# Reviewing a nanobody against a DUF721 domain-containing protein

A leucine in a loop near the target's N terminus stands out at this site, surrounded in the starting model by side chains from the nanobody's framework, CDR1 and CDR3. The target is a DUF721 domain-containing protein from Actinomycetota, possibly a single domain of it.

Target sequence: MNREPEKINPNNNSLGINFKNSKKIENYITNSHYKWAEDVVAGPVLGDTLVVYVDNSRVKKIVQLDEQNLLINIEKNTKISLKNIDIQISNLKQ

Starting nanobody (VHH): QVQLQESGGGLVQAGGSLRLSCAASGSTSNILVMGWYRQAPGKEREFVAGILRQGFTNYADSVKGRFTISRDNDTVYLQMNSLKPEDTAVYYCAALVPRRLSLYDGYQYWGQGTQVTVSS

Folding the sequences together gives this model.
């Protein structure tokens, strides 16, 4: 019934994902001095929400404690204003 | 594989409302974003609205305030109010499934489309 799926291409099939901003924020987090930075995967930016993937609830709580600081520092370092961080638990090695 | 099944399209007078539905089936647990595109004759497909599993949304500027996307598990709805002739298009449901949580790797699945026609 459905059309053949298409390989994701930032120029064609974004579903509202801002790939440019997603990459900037990924780079910021990867190079940041947050102790948890190596324990997460920065996901996409959809509108004013950043998705962050974590492996378990312990890491989720650690990132949650830094959420306001992270939003401020993202804006300071990338000029991207976000309102929310959506922290999702997922198997990062899938 | 993900399969998307759309419904709810039709003919409506300007100023009216329609509600589109899209049911996802198959391997749906890895869907990151579901949403809608539209394509008018002779134009490129354009983004309309997207929704994350947790309910966070984003809209194209042209539909903000008139359209509302919502999600109930693997079914997504588009409530279209204050419809204009310029909203006439085939509306396509889409689902984005990243590979291994990679931002730039994976597939976008498409429905077959449902026609929305808004008459003056």
């Amino acid at each position: 019934m459905n059309r053949e799926p298409e390989k994701i291409n930032p120029n064609n099939n974004s579903l509202g994902i801002n790939f440019k901003n997603s990459k900037k924020i990924e780079n910021y987090i990867t190079n940041s001095h947050y102790k948890w930075a190596e324990d997460v995967v920065a996901g996409p930016v959809l509108g004013d929400t950043l998705v962050v993937y974590v492996d378990n609830s312990r890491v989720k709580k650690i990132v949650q404690l830094d959420e306001q600081n992270l939003l401020i520092n993202i804006e300071k370092n990338t000029k991207i204003s976000l309102k929310n961080i959506d922290i999702q638990i997922s198997n990062l090695k899938q | 594989q993900v399969q998307l099944q759309e419904s709810g399209g039709g003919l409506v007078q300007a100023g009216g409302s329609l509600r589109l539905s899209c049911a996802a089936s198959g391997s749906t647990s890895n869907i990151l974003v579901m949403g809608w595109y539209r394509q008018a004759p002779g134009k490129e497909r354009e983004f309309v609205a997207g929704i994350l599993r947790q309910g966070f949304t984003n809209y194209a500027d042209s539909v903000k305030g008139r359209f509302t996307i919502s999600r109930d598990n693997d079914t997504v709805y588009l409530q279209m109010n204050s419809l204009k002739p310029e909203d006439t298009a085939v509306y396509y449901c889409a689902a984005l499934v990243p590979r291994r949580l990679s931002l730039y790797d994976g597939y976008q699945y498409w429905g077959q489309g449902t026609q929305v026609t808004v008459s003056s």

All structures are computed rather than measured, as is each verdict on whether a substitution strengthens, weakens or maintains binding. Numbering runs sequentially along each chain and follows no antibody scheme.

The leucine is target L15, and binder V33, Y37, F47, A94 and Q108 gather around it. CDR2 lies against target L46, T49, V51, N84 and D86, while CDR3 pairs its backbone with target E6 and I8. Each design is compared with its parent sequence, the best one so far.

## 1. T57S+N58Y

T57S+N58Y, in CDR2, ranks level with the starting sequence. Binder Y58 keeps the asparagine's contact with target L46, trades G47 for G16 and hydrogen-bonds to the L15 backbone. Binder S57 gives up only a marginal contact. Packing on target P44, N84 and D86 is reduced elsewhere, which may cancel the gains. Neither substitution is kept.

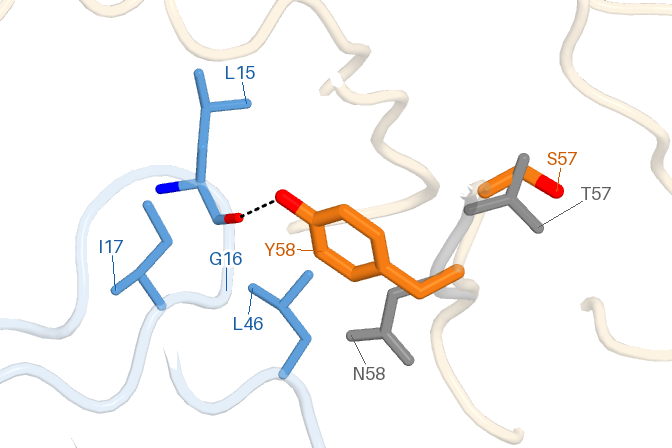
N58Y and T57S near target L15, G16, I17 and L46, with the old binder overlaid on the new pose, old side chains gray, new ones orange and target residues blue. Dashes in these pictures mark polar contacts in a single prediction; the text follows the consensus of the predictions, so the two can differ.

## 2. F56Y+D105N

With F56Y+D105N, predicted affinity is essentially unchanged. In CDR2, tyrosine covers target T49, N84 and D86 as phenylalanine does, so there appears to be room for a hydroxyl. In CDR3, neutral N105 loses the salt bridge to target K7, suggesting that this charge pair is dispensable here. The parent sequence stands.

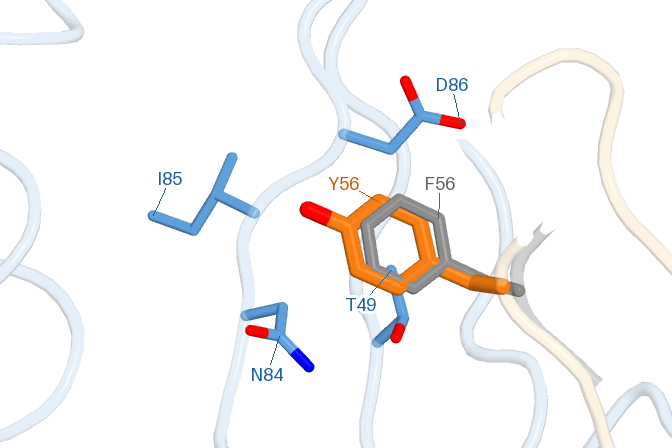
F56Y beside target T49, N84, I85 and D86.

## 3. Y109F

Y109F ties with the parent sequence in the prediction and is not adopted. Either ring at this CDR3 position rests against target P5, so the hydroxyl seems to add little.

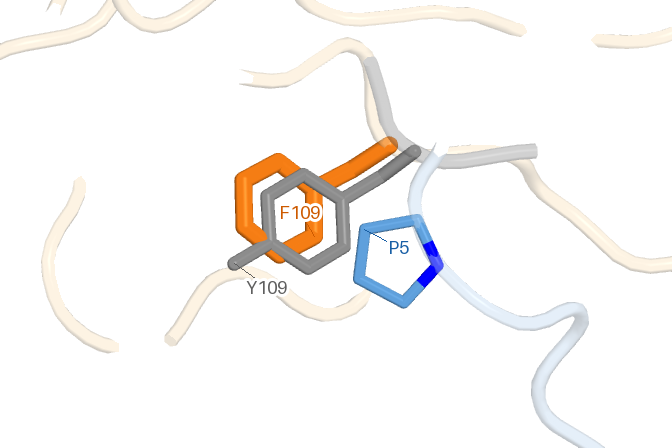
Y109F next to target P5.

## 4. G35W+V97I

G35W+V97I is a far poorer predicted binder and is dropped. In the parent sequence, G35 in CDR1 just grazes target L15, as V97 in CDR3 does target I8. The new complex cannot be modelled reliably, so its contacts are unknown. Tryptophan may overcrowd the space around target L15, but its effect cannot be separated from that of V97I.

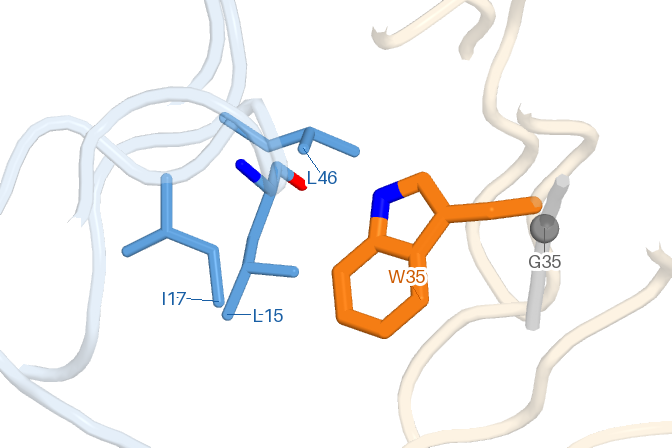
G35W with target L15, I17 and L46.

## 5. Q108E

Q108E, in CDR3, increases predicted affinity and gives the new parent sequence. Glutamate retains the backbone hydrogen bond with target E6 and exchanges packing on target L15 for a hydrogen bond to S14. A carboxylate is a good acceptor, and this bond plausibly outweighs the repulsion from the nearby negative charge of target E6.

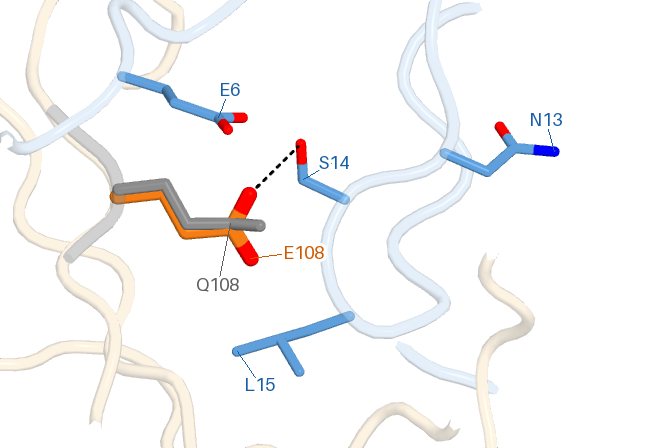
Q108E among target E6, N13, S14 and L15.

## 6. Y104F+Y107D

Y104F+Y107D ranks about the same and is not carried forward. Both positions lie in CDR3. Binder F104 still touches target F19 but loses P10 and the hydrogen bond to the K23 backbone. Binder D107 keeps target P5 while releasing E6 and K7, and the salt bridge from binder D105 also disappears. The contacts do not explain why these losses cost so little.

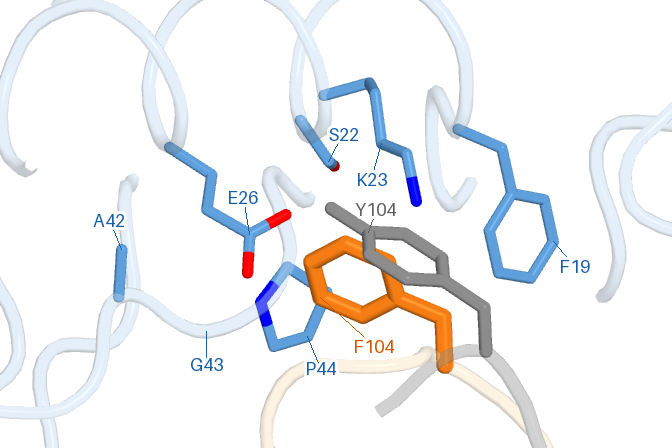
Y104F near target F19, S22, K23, E26 and P44.

## 7. E108D

E108D makes no clear difference to the prediction, so E108 stays. Aspartate is a methylene shorter, and the position loses its bonds to target E6 and S14. The binder shifts, bringing its L32 and P98 against target Y53 and its V33 against target L46. That new packing may compensate.

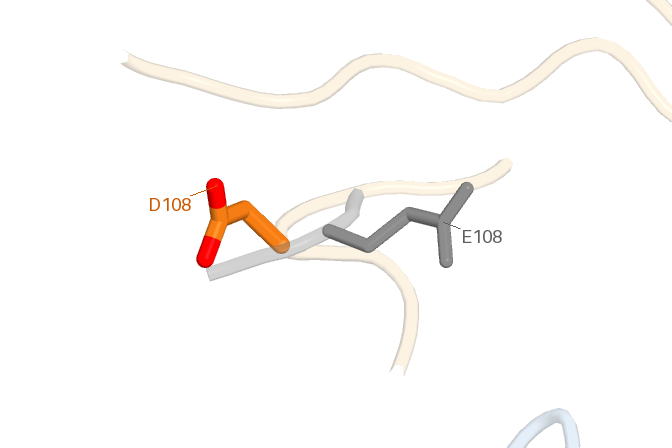
E108D, with the old binder overlaid on the new pose and no target residue near enough to draw.

## 8. N58H+L103F

N58H+L103F comes out ahead in the prediction, and both substitutions join Q108E in the parent sequence. In CDR2, histidine adds target G16 to the existing contacts with L46 and G47. In CDR3, phenylalanine keeps target G43 and P44 and also reaches the helix residues F19 and S22. Both rings plausibly cover more surface than the side chains they replace, but neither can be credited alone.

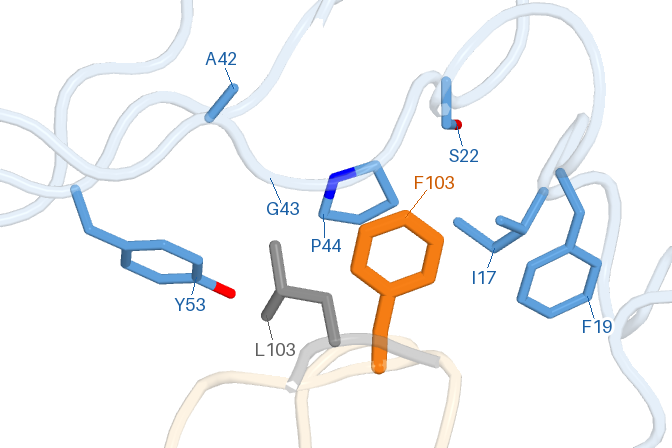
L103F among target I17, F19, S22, G43, P44 and Y53.

## 9. L101I+Y104F+G106Q

Predicted affinity decreases with L101I+Y104F+G106Q, all in CDR3. Binder L101 sits against target V41, Y53 and L92, whereas isoleucine leaves this hydrophobic patch for a backbone bond with L92 and a contact with K93. Binder F104 loses target P10 and the hydrogen bonds to K23 and E26. Binder Q106 adds packing on target I8.

Since Y104F is tolerated in design 6, the loss at position 101 is a reasonable suspect, although the parent sequences differ. None of these substitutions is kept.

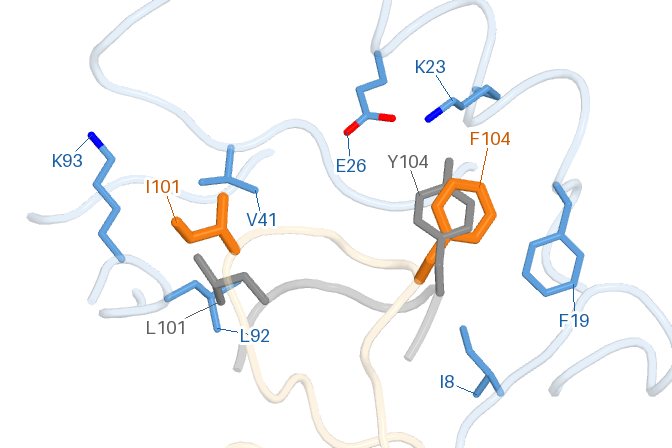
Y104F and L101I with target F19, K23, E26, V41, L92 and K93.

## 10. A94D+E108H

A94D+E108H ranks worse and is set aside. At the base of CDR3, D94 still contacts target L15, placing a carboxylate against a hydrocarbon side chain where it probably pays for losing water. Binder H108 keeps the backbone bond to target E6, relieves the charge repulsion, touches I8 and hydrogen-bonds to S14. Those changes look benign, making aspartate the likelier cause, though it is not tested alone.

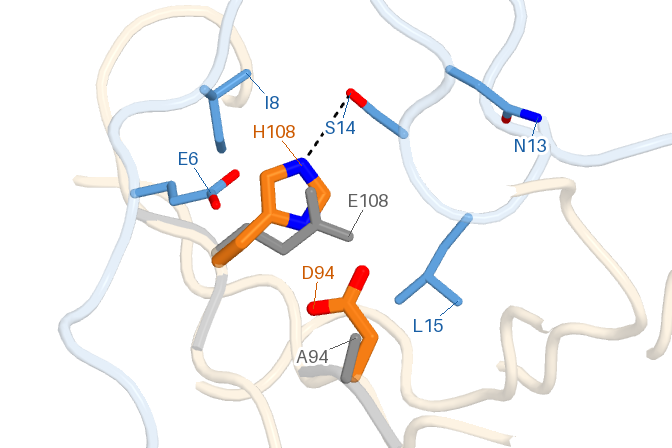
E108H and A94D beside target E6, I8, N13, S14 and L15.

## 11. L96I

L96I is a poorer predicted binder, and leucine remains. This CDR3 side chain moves from target I8 to S14 and L15. Distant contacts rearrange too: binder R45 loses its salt bridge with target E6, and binder L52 replaces L32 against target P44. The two side chains are isomers, so shape is the probable issue, with branching next to the backbone perhaps changing how CDR3 sits.

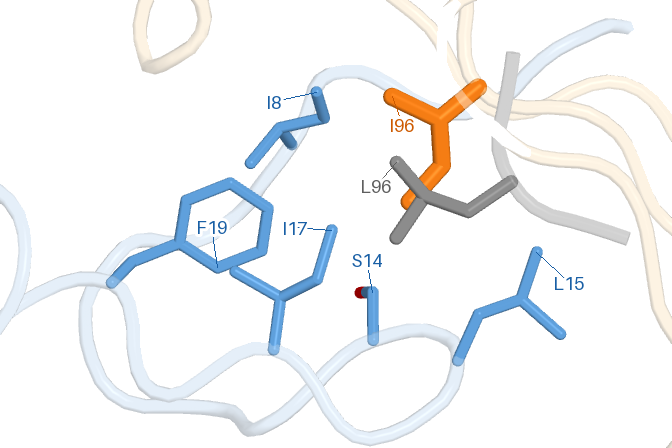
L96I among target I8, S14, L15, I17 and F19.

## 12. G50F+L52I+E108H

G50F+L52I+E108H falls far behind in the prediction and is discarded. In the parent sequence's CDR2, G50 lies at the edge of contact with target L15 and L46, while L52 packs against target L46 and V51. Binder E108 pairs with the target E6 backbone. No trustworthy placement emerges for the variant. As in design 4, a large ring replaces a glycine near target L15, which suggests crowding without clearing the other substitutions.

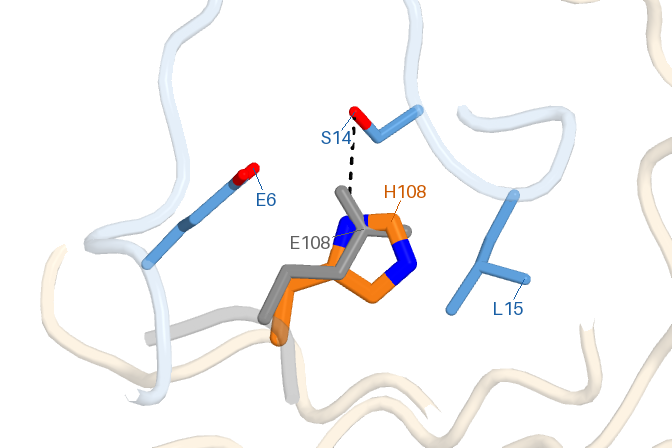
E108H with target E6, S14 and L15.

## 13. Q54G+A95V+G106L

Q54G+A95V+G106L is a better predicted binder and becomes the parent sequence. In CDR2, G54 replaces glutamine's packing on target D86 with a hydrogen bond from its backbone. In CDR3, L106 preserves the backbone pairing with target I8 and adds a hydrophobic side chain against it. Binder V95, like the alanine, hardly reaches target L15.

Binder L96 also gains target L15 and I17, although some contacts lapse, including the salt bridge from binder R45. Better nonpolar packing and the new bond could both contribute, in unknown shares.

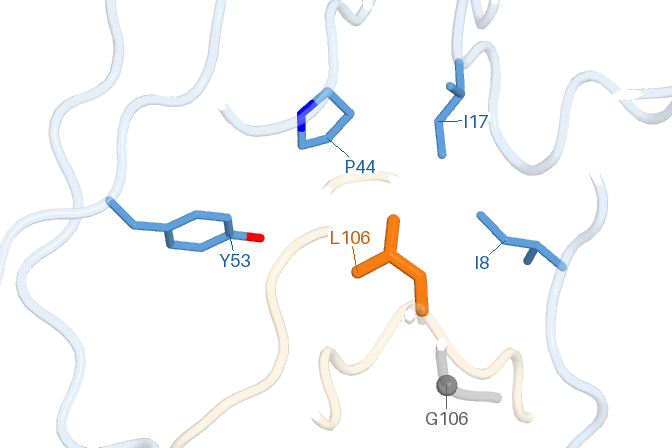
G106L with target I8, I17, P44 and Y53, the old binder overlaid on the new pose.

## 14. V33T+Y107D

V33T+Y107D leaves predicted affinity about where it is and is not retained. In CDR1, threonine resembles valine in shape and keeps its contacts with target L15 and L46. Binder D107 again touches only target P5, giving up E6 and K7. New packing on target I8 and a hydrogen bond from binder W110 to target E6 may balance that loss.

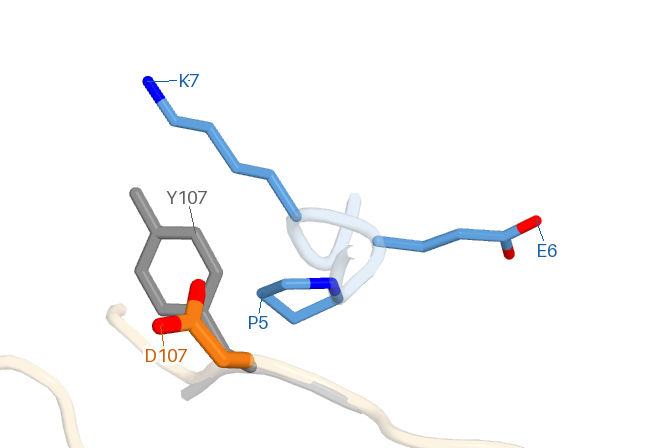
Y107D beside target P5, E6 and K7.

## 15. R53M+F56E

R53M+F56E, in CDR2, sharply decreases predicted affinity, so the parent sequence stands. Methionine maintains arginine's contact with target Q88, while glutamate keeps target T49 and N84 but loses D86. Together they remove a ring and a positive charge and add a negative charge near this acidic target residue. Repulsion and lost packing are likely explanations, and either substitution may contribute.

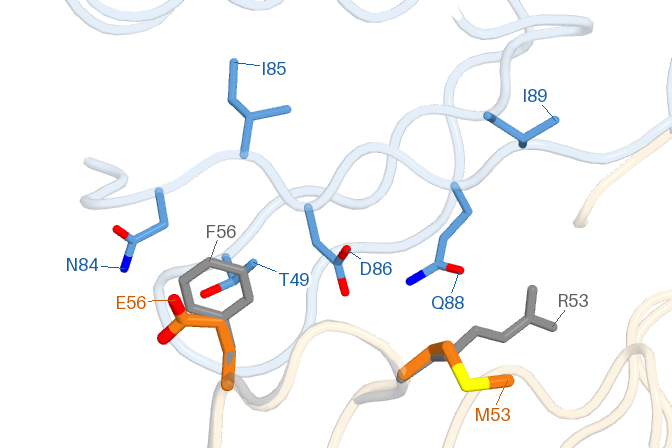
F56E and R53M near target T49, N84, D86 and Q88.

## 16. V33T

V33T on its own ranks far worse and is rejected. Threonine keeps target L15 but loses L46, and the binder shifts, its L32 leaving target P44 and V51. A hydroxyl may be awkward between these target leucines. Yet design 14 tolerates it in the same parent sequence alongside Y107D, so any penalty depends on context. The contacts do not show why the partner substitution matters.

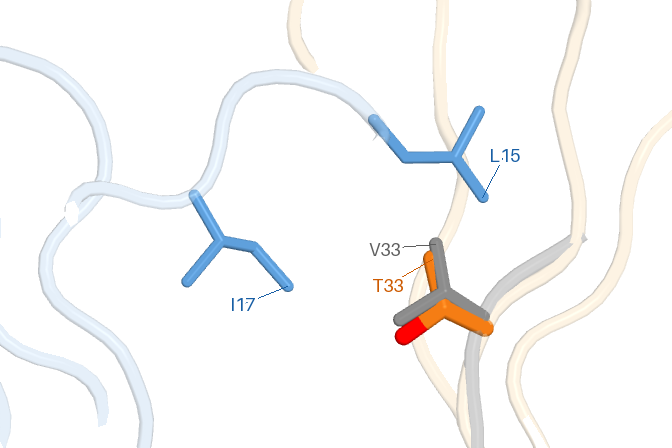
V33T near target L15 and I17, with the old binder overlaid on the new pose.

## 17. H58T+F103G

H58T+F103G comes out even in the prediction and is not taken up. Binder T58 holds target L46 and G47 but loses the hydrogen bond to the L15 backbone. Binder G103 abandons the ring's whole footprint on target F19, S22, K23, E26, G43 and P44. New hydrogen bonds from binder L101 and Y104 to the target backbone at K93 and S22 may compensate. A residue with extensive contacts can thus still be replaceable.

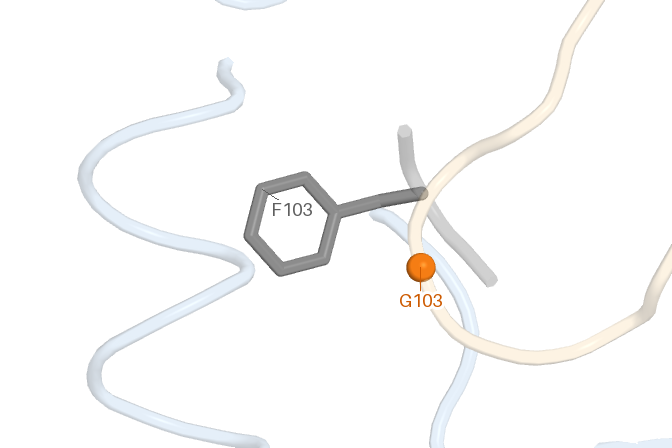
F103G, with the old binder overlaid on the new pose and no target residue within drawing range.

## What the predictions favor

Design 13 is the best overall, carrying Q54G+N58H+A95V+L103F+G106L+Q108E. It is a far better predicted binder than the starting nanobody, and its interface is modelled with confidence.

Final sequence: QVQLQESGGGLVQAGGSLRLSCAASGSTSNILVMGWYRQAPGKEREFVAGILRGGFTHYADSVKGRFTISRDNDTVYLQMNSLKPEDTAVYYCAVLVPRRLSFYDLYEYWGQGTQVTVSS

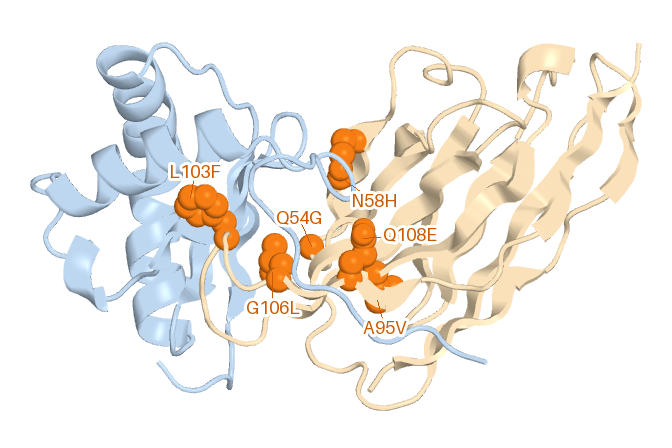
The whole final complex, with the target pale blue, the binder pale orange and side chains that differ from the start as orange spheres.

Around target L15, the predictions favor a close, largely nonpolar enclosure formed by binder V33, Y37, F47, A94 and L96, with glycines left at 35 and 50. Binder Y37 and H58 supply hydrogen bonds to the leucine's backbone.

Along target E6 to I8, they favor backbone pairing through binder positions 106 and 108. Leucine at 106 belongs to an improved combination, and glutamate at 108 is the only substitution to help on its own, although aspartate ranks similarly. Binder L101 appears to suit the hydrophobic patch at target V41, Y53 and L92. Near target D86, the favored arrangement has binder L52, R53, G54 and an aromatic ring at 56. Binder positions 58, 103, 104, 105, 107 and 109 accept changes in at least some combinations.

The predictions argue against large rings at binder positions 35 and 50, a charge against target L15, and a more negative CDR2 facing target D86, though each warning comes from combined substitutions. Even conservative changes call for care near target L15, where L96I and V33T each decrease predicted affinity when made alone.